Student: An asparagine on a helix sits in the middle of this site. The target is a DUF469 domain-containing protein from Cytophagales, possibly just one domain of it, and the binder is a nanobody, with each chain numbered sequentially.

Target: MKDDKEILFRIEFTRKLTEAEQDVAIDSFIDLLETNGLLWGGGGGLTYIMGGLSHKNDDFFNETKVKNLLLRWVNQTPLAASIDFNIDFSD

Starting nanobody: QVQLVESGGGLVQAGDSLTLSCAASGRTSGIAYLGWFRQHPGKEREFVASINVDDDSTYYADSVKGRFTISRDDVKNMVYLQMNSLKPEDTAVYYCAALAYSYTSGTSRVKYYWGQGTQVTVSS

Here is the predicted structure of the unmutated complex.
């Protein structure tokens, strides 16, 4: 098992999106990730996206920088309503 | 937790300028972005402009670039929208927005807080 650094996140949309709106939002999100060397493990639906973000090179991972990138994306994405970081999936 | 109060809206002529102001109060230390959205009649809110509170980086919707300028006063927790060369298409309710940590969700959740809105009407 790799000791990868990772940010867990959940972004809620303002409402249930159409499939076309979801495609646009996801394309925008993926563009952000690719530009910054981030890898996404997760998924979403018409009301949210969620998962974990890591970096191609673990040495370049910076939690504060990644959170700031997500905050910028939420700020510039009118359909995004909120983001929750470091969601605890442990039971 | 964050309260936002807009002012400065009104009725103006096409080509005029107008400045909107927004005062942020309450738990302002957790604010990441301050900005403006607008809502045209019968449409959803759309992004207009924002400013990052850490480094003052600014962001604009394409429809307002070159005409609108966002700025803020860090000491007073004020954000301003200078709107120049106004067009009838700019007619909308303008909302001040703060993207900030939510006290009730702890420190992990960031969400928008909204003002009540101020009407801007640009006549031809």
């Amino acid at each position: 098992m790799k000791d990868d650094k990772e940010i867990l996140f959940r972004i809620e949309f303002t409402r249930k999106l159409t499939e076309a709106e979801q495609d646009v939002a996801i394309d925008s999100f993926i563009d952000l990730l690719e530009t910054n060397g981030l890898l996404w493990g997760g998924g979403g639906g018409l009301t949210y996206i969620m998962g974990g973000l890591s970096h191609k090179n673990d040495d370049f991972f910076n939690e504060t920088k990644v959170k700031n990138l997500l905050l910028r994306w939420v700020n510039q994405t009118p359909l995004a309503a909120s983001i929750d970081f470091n969601i605890d999936f442990s039971d | 937790q964050v309260q936002l109060v807009e002012s400065g809206g009104g009725l103006v002529q096409a080509g005029d300028s107008l400045t909107l102001s927004c005062a942020a109060s309450g738990r302002t230390s957790g604010i990441a972005y301050l900005g403006w959205f607008r809502q045209h009649p019968g449409k959803e809110r759309e992004f207009v402009a924002s400013i990052n509170v850490d480094d003052d980086s600014t962001y604009y919707a394409d429809s307002v670039k070159g005409r609108f300028t966002i700025s803020r006063d860090d000491v007073k927790n004020m954000v301003y929208l200078q709107m120049n060369s106004l067009k009838p298409e700019d007619t909308a309710v303008y909302y001040c927005a703060a993207l900030a940590y939510s006290y009730t969700s702890g420190t992990s959740r960031v969400k928008y807080y909204w003002g009540q809105g101020t009407q801007v009407t640009v006549s031809s």

How do they meet?

Tutor: That asparagine is the target's N75, surrounded by the nanobody's Y33, S50, L99 and Y112. Nearby, the CDR3 loop pairs with the backbone of target I83 and F85. All structures and binding effects here are computed rather than measured.

Student: What happens with Y33W in CDR1 and R109L in CDR3?

Tutor: Predicted binding is far weaker. Y33 rests against target L71, R72 and N75, and R109 against target D84. The variant has no reliable placement, and neither mutation can be blamed alone.

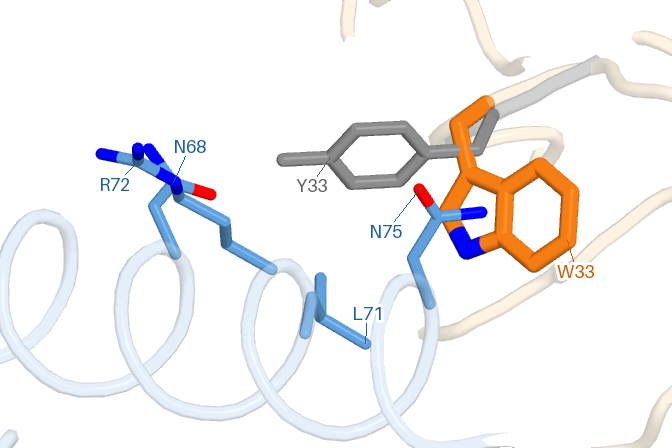
Y33W is laid onto the earlier pose, with the old side chain gray, the new one orange, and target N68, L71, R72 and N75 blue. In every panel, a dashed line is a polar contact in that particular model; the text counts only contacts that most of the models share.

Student: And Y101Q with Y112F, both in CDR3?

Tutor: Computed binding goes down sharply, leaving the pose uncertain. Y101 only grazes target F85, while Y112 hydrogen-bonds to the target backbone at V74 and N75. Phenylalanine lacks the hydroxyl for those bonds, which may contribute.

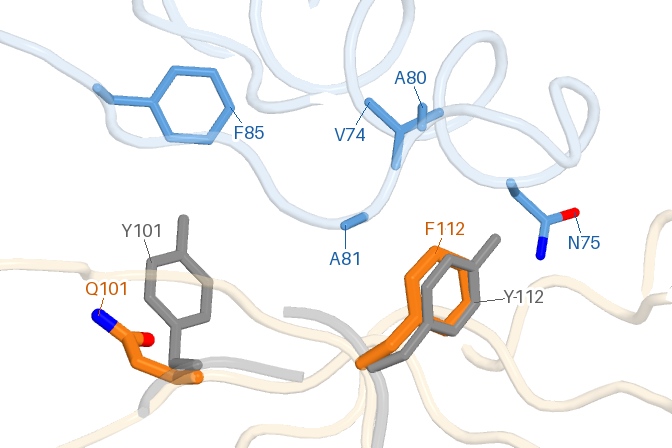
Y112F and Y101Q are overlaid on the earlier pose near target V74, N75 and F85.

Student: What about Y59S in CDR2 with L99V in CDR3?

Tutor: This variant is expected to be a much weaker binder. Y59 lies against target R72 and Q76, and L99 against target L71, V74 and N75. Shorter side chains may leave gaps, though there is no dependable structure to check.

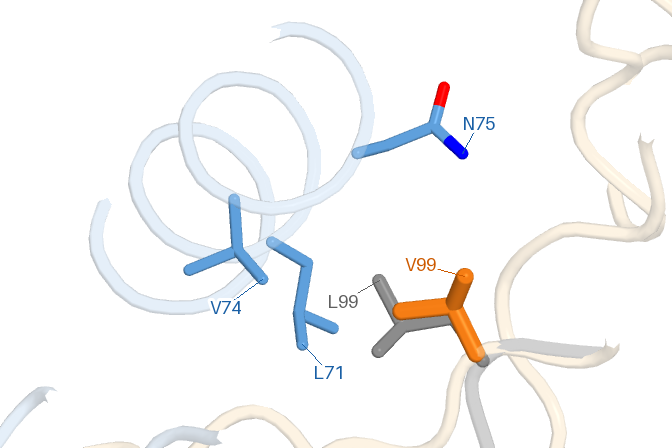
L99V is superimposed on the earlier pose beside target L71, V74 and N75.

Student: And L99Y alone?

Tutor: It scores far below the running best and cannot be placed with confidence. Tyrosine is probably too bulky or too polar for the spot where leucine meets the target helix.

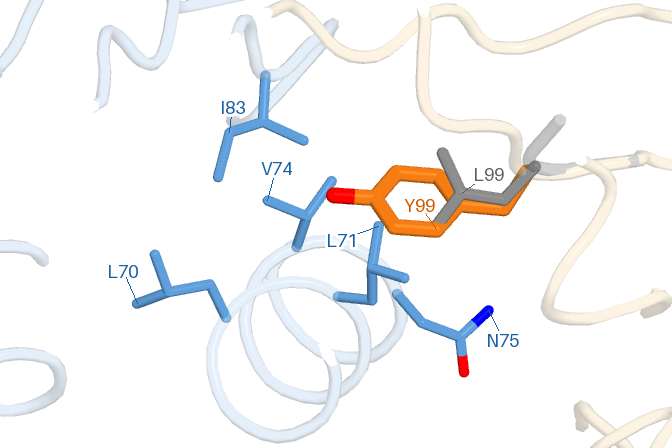
L99Y is laid onto the earlier pose among target L71, V74, N75 and I83.

Student: What does V110T do in CDR3?

Tutor: It is predicted to weaken binding greatly, with no clear pose. V110 touches target L71, I83 and F85 and pairs with the backbone of I83. Threonine is similar in size, so its hydroxyl presumably suits this greasy patch poorly.

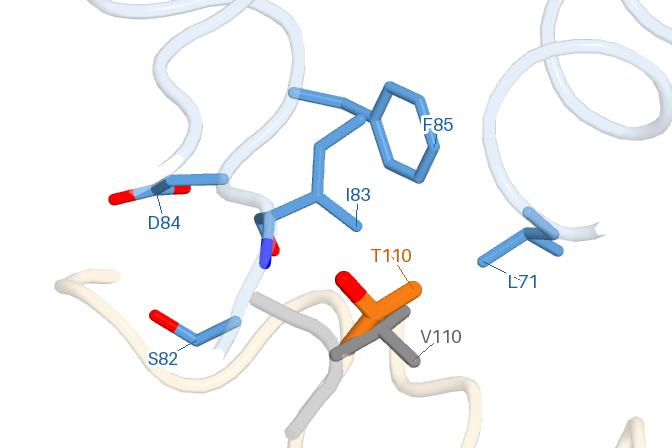
V110T is overlaid on the earlier pose by target L71, I83 and F85.

Student: And S108G, in the same loop?

Tutor: Predicted binding is much weaker, and the placement is unresolved. S108 hydrogen-bonds to target D84 and pairs with the backbone of target F85. Glycine removes the hydroxyl and may loosen the loop.

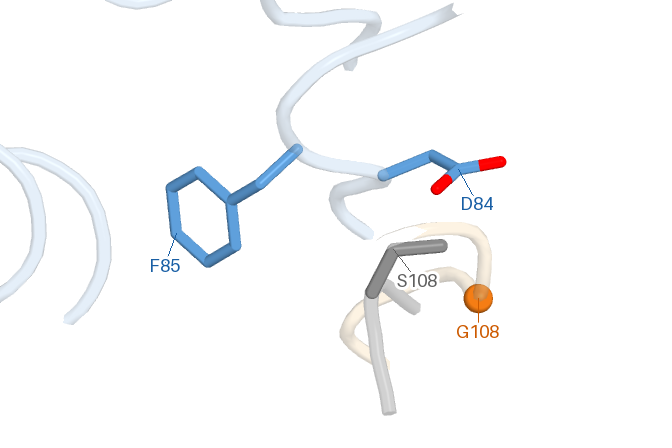
S108G is set onto the earlier pose next to target D84 and F85.

Student: How about Y59F with S108P?

Tutor: The pair scores far below the running best, without a trustworthy pose. Position 59 loses its hydroxyl near target R72 and Q76, and proline, lacking a backbone NH, might disturb the pairing with target F85. Either could matter.

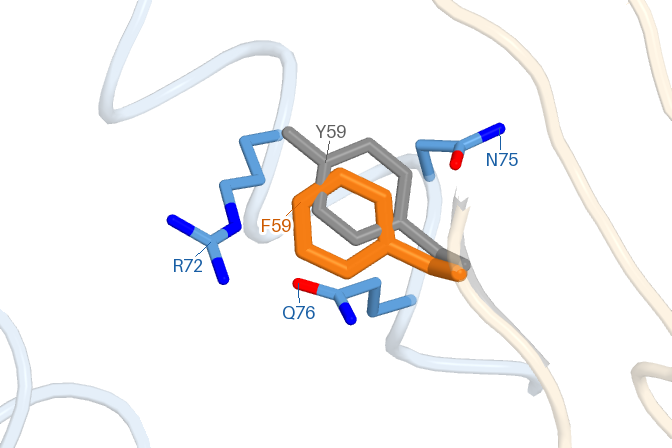
Y59F is superimposed on the earlier pose near target R72, N75 and Q76.

Student: What of L99F with V110Q?

Tutor: Computed binding goes down steeply, and no convincing complex emerges. Both original side chains touch target L71, so the ring might crowd that area, or glutamine might be too polar for it.

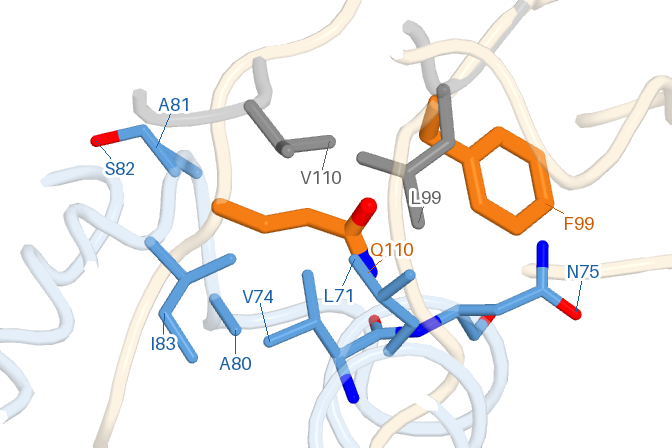
V110Q and L99F are laid onto the earlier pose around target L71, V74 and I83.

Student: And V110A with Y112R?

Tutor: This variant is expected to be a stronger binder and becomes the running best. R112 keeps the hydrogen bonds to the target backbone at V74 and N75, adds others at T77 and A80, and pairs its own backbone with target A81. Arginine plausibly suits the carbonyl oxygens exposed at a helix end.

A110 loses valine's packing but keeps the backbone bond to target I83. Elsewhere, Y101 gains contact with target L71, E44 nears the like-charged target E21, Y59 leaves target Q76, and S108 loses its bond to target D84. The two mutations share the credit.

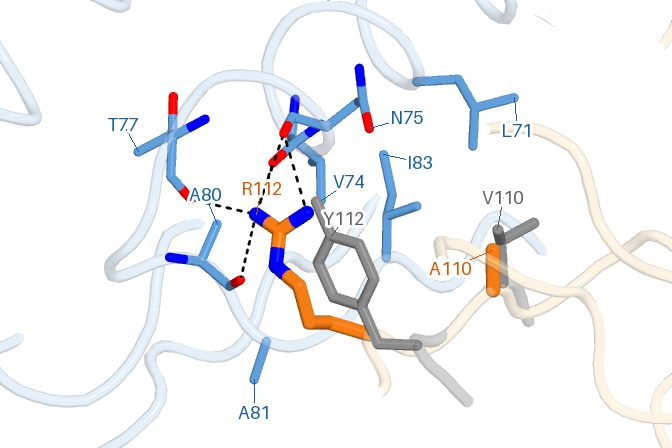
Y112R and V110A are shown with target V74, N75, T77, A80, A81 and I83.

Student: From there, what does R112L do?

Tutor: Predicted binding is far weaker. Leucine still touches target A81 and pairs with its backbone, but the side-chain bonds to target V74, N75, T77 and A80 vanish. That suggests arginine's polar tip matters a great deal.

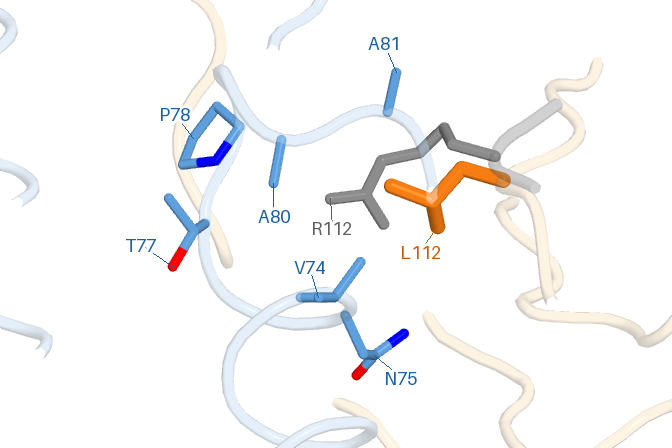
R112L appears beside target V74, N75, T77, A80 and A81.

Student: And Y101F with A110G?

Tutor: Together they are predicted to weaken binding greatly. F101 keeps target L71 and adds F85, G110 retains the backbone bond to target I83, and K111 loses touch with target S82. These modest shifts do not explain the drop, though glycine's flexibility might.

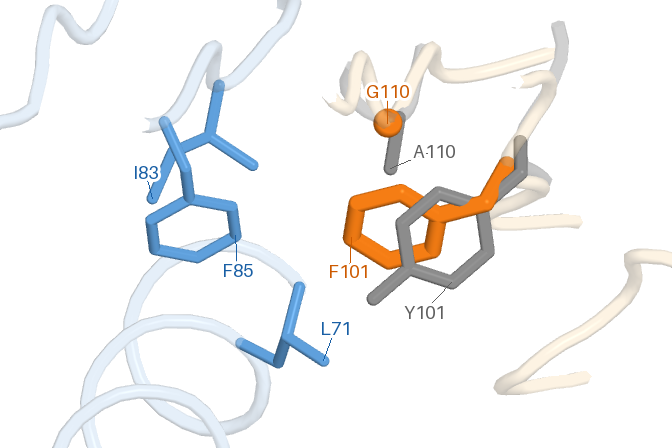
A110G and Y101F are drawn with target L71, I83 and F85.

Student: What about K111E in CDR3?

Tutor: Computed binding goes up, so it joins V110A and Y112R in the running best. Lysine lies against target S82, whereas glutamate only brushes A81 and S82. Meanwhile R109 gains a hydrogen bond to target S82, and Y101 leaves target L71. The benefit may be indirect, through the loop's arrangement.

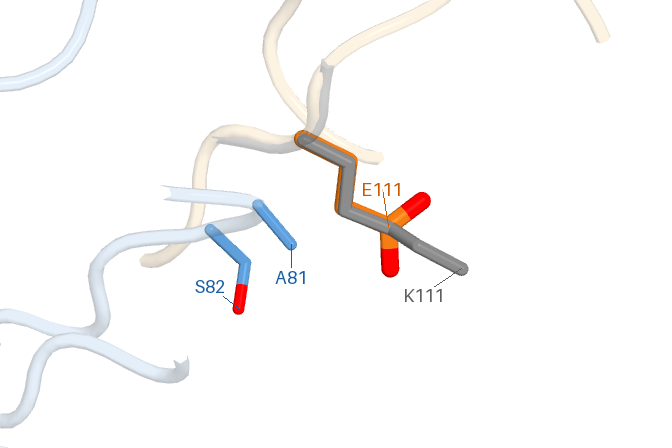
K111E is shown next to target A81 and S82.

Student: How does Y33A fare?

Tutor: It scores far below the running best. Alanine still reaches target N75 but not L71 or R72, and S50 loses its hydrogen bond to N75 while R112 gains one. The ring seems to supply important coverage of the helix.

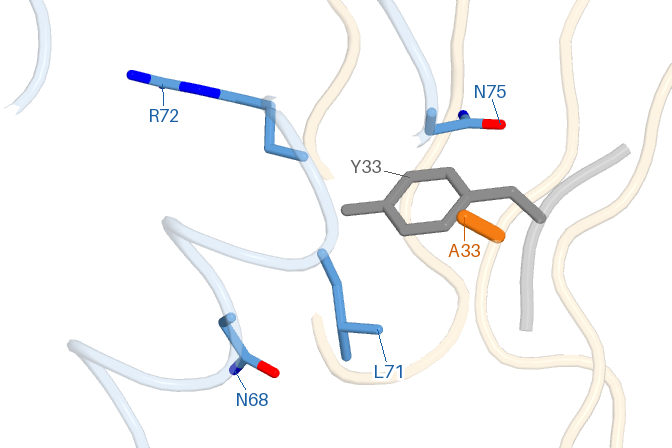
Y33A appears with target N68, L71, R72 and N75.

Student: And L99Y with E111K?

Tutor: Predicted binding is much weaker. Y99 gives up target L71, touches S82 and bonds to the target backbone at A80 and S82, while R112 loses its bond to A80. K111 returns to target S82, and Y101 to target L71. Tyrosine may compete with arginine, but this variant also undoes a favorable mutation.

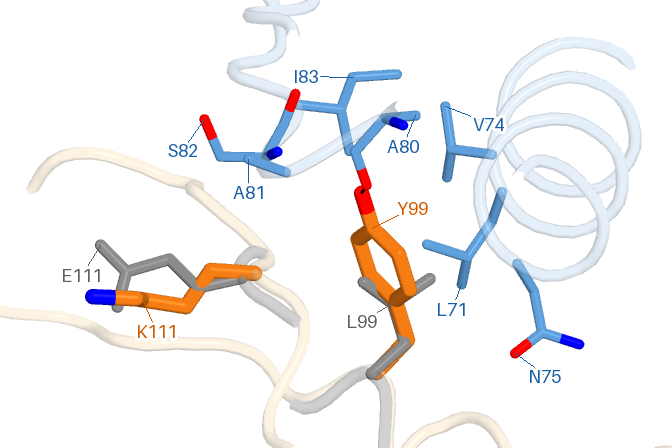
L99Y and E111K are drawn among target L71, N75, A80 and S82.

Student: What does S50R do in CDR2?

Tutor: Computed binding goes down sharply, with no reliable placement. Serine hydrogen-bonds to target N75, and arginine is probably too long for that space.

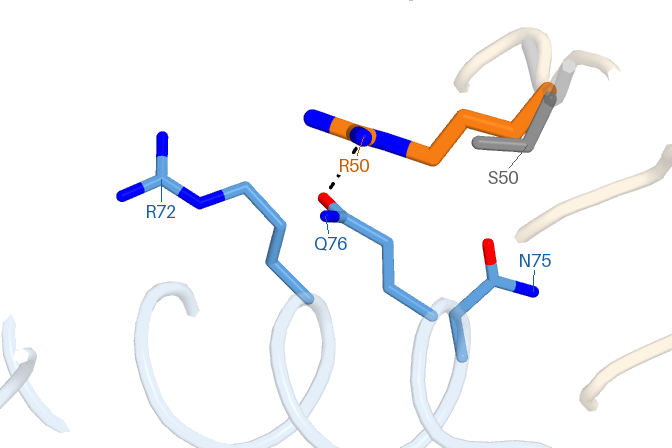
S50R is overlaid on the earlier pose by target R72, N75 and Q76.

Student: And L99F with T107V, both in CDR3?

Tutor: This variant is expected to be a weaker binder. F99 keeps leucine's contacts and adds target S82, while position 107 goes from grazing target F85 to grazing D84. The contacts offer no clear reason for the loss.

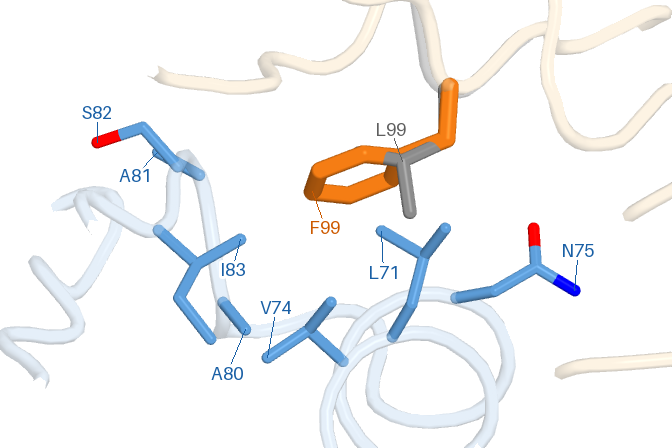
L99F is shown against target L71, V74, N75 and S82.

Student: What about Y59W with R109Y?

Tutor: Predicted binding is about the same, so the running best stays. W59 still lies against target R72. Y109 trades arginine's hydrogen bond to target S82 and salt bridge with D84 for packing against both, and Y101 regains target L71. Gains and losses may cancel.

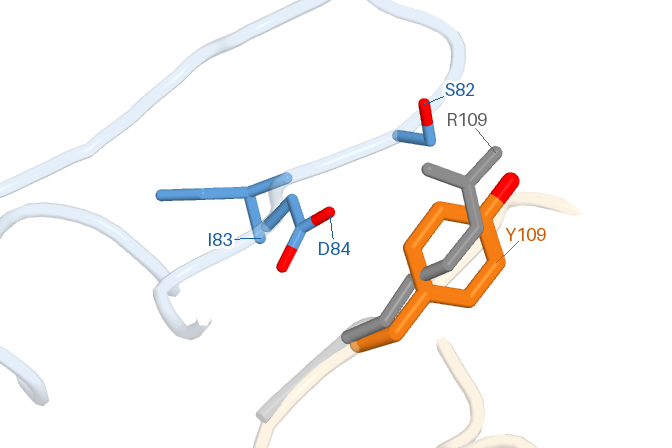
R109Y appears alongside target S82, I83 and D84.

Student: Which design is best overall?

Tutor: The one carrying V110A, K111E and Y112R. Its predicted binding is far stronger than the starting nanobody's, and its interface is modelled with confidence.

Final nanobody: QVQLVESGGGLVQAGDSLTLSCAASGRTSGIAYLGWFRQHPGKEREFVASINVDDDSTYYADSVKGRFTISRDDVKNMVYLQMNSLKPEDTAVYYCAALAYSYTSGTSRAERYWGQGTQVTVSS

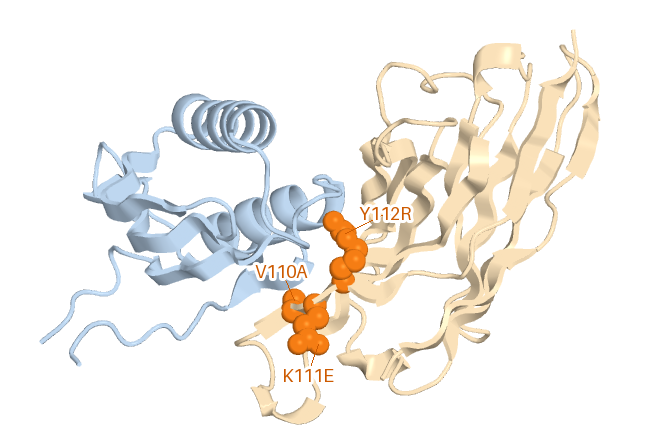
The final complex shows the target in pale blue and the nanobody in pale orange, with V110A, K111E and Y112R as orange spheres.

Student: So what does this target want from a binder?

Tutor: The predictions favor enclosing the target helix around N75, with tyrosine at binder position 33, a small hydrogen-bonding serine at 50, leucine at 99, and arginine at 112 to reach the backbone at the helix end. Along the target strand, they favor backbone pairing through the binder's S108, A110 and R112, with glutamate over lysine at 111. Alanine at 110 is supported only alongside R112, and positions 59 and 109 tolerate tryptophan and tyrosine together.

They argue against alanine at 33, arginine at 50, tyrosine at 99, glycine at 108, a polar side chain at 110, and a purely hydrophobic one at 112.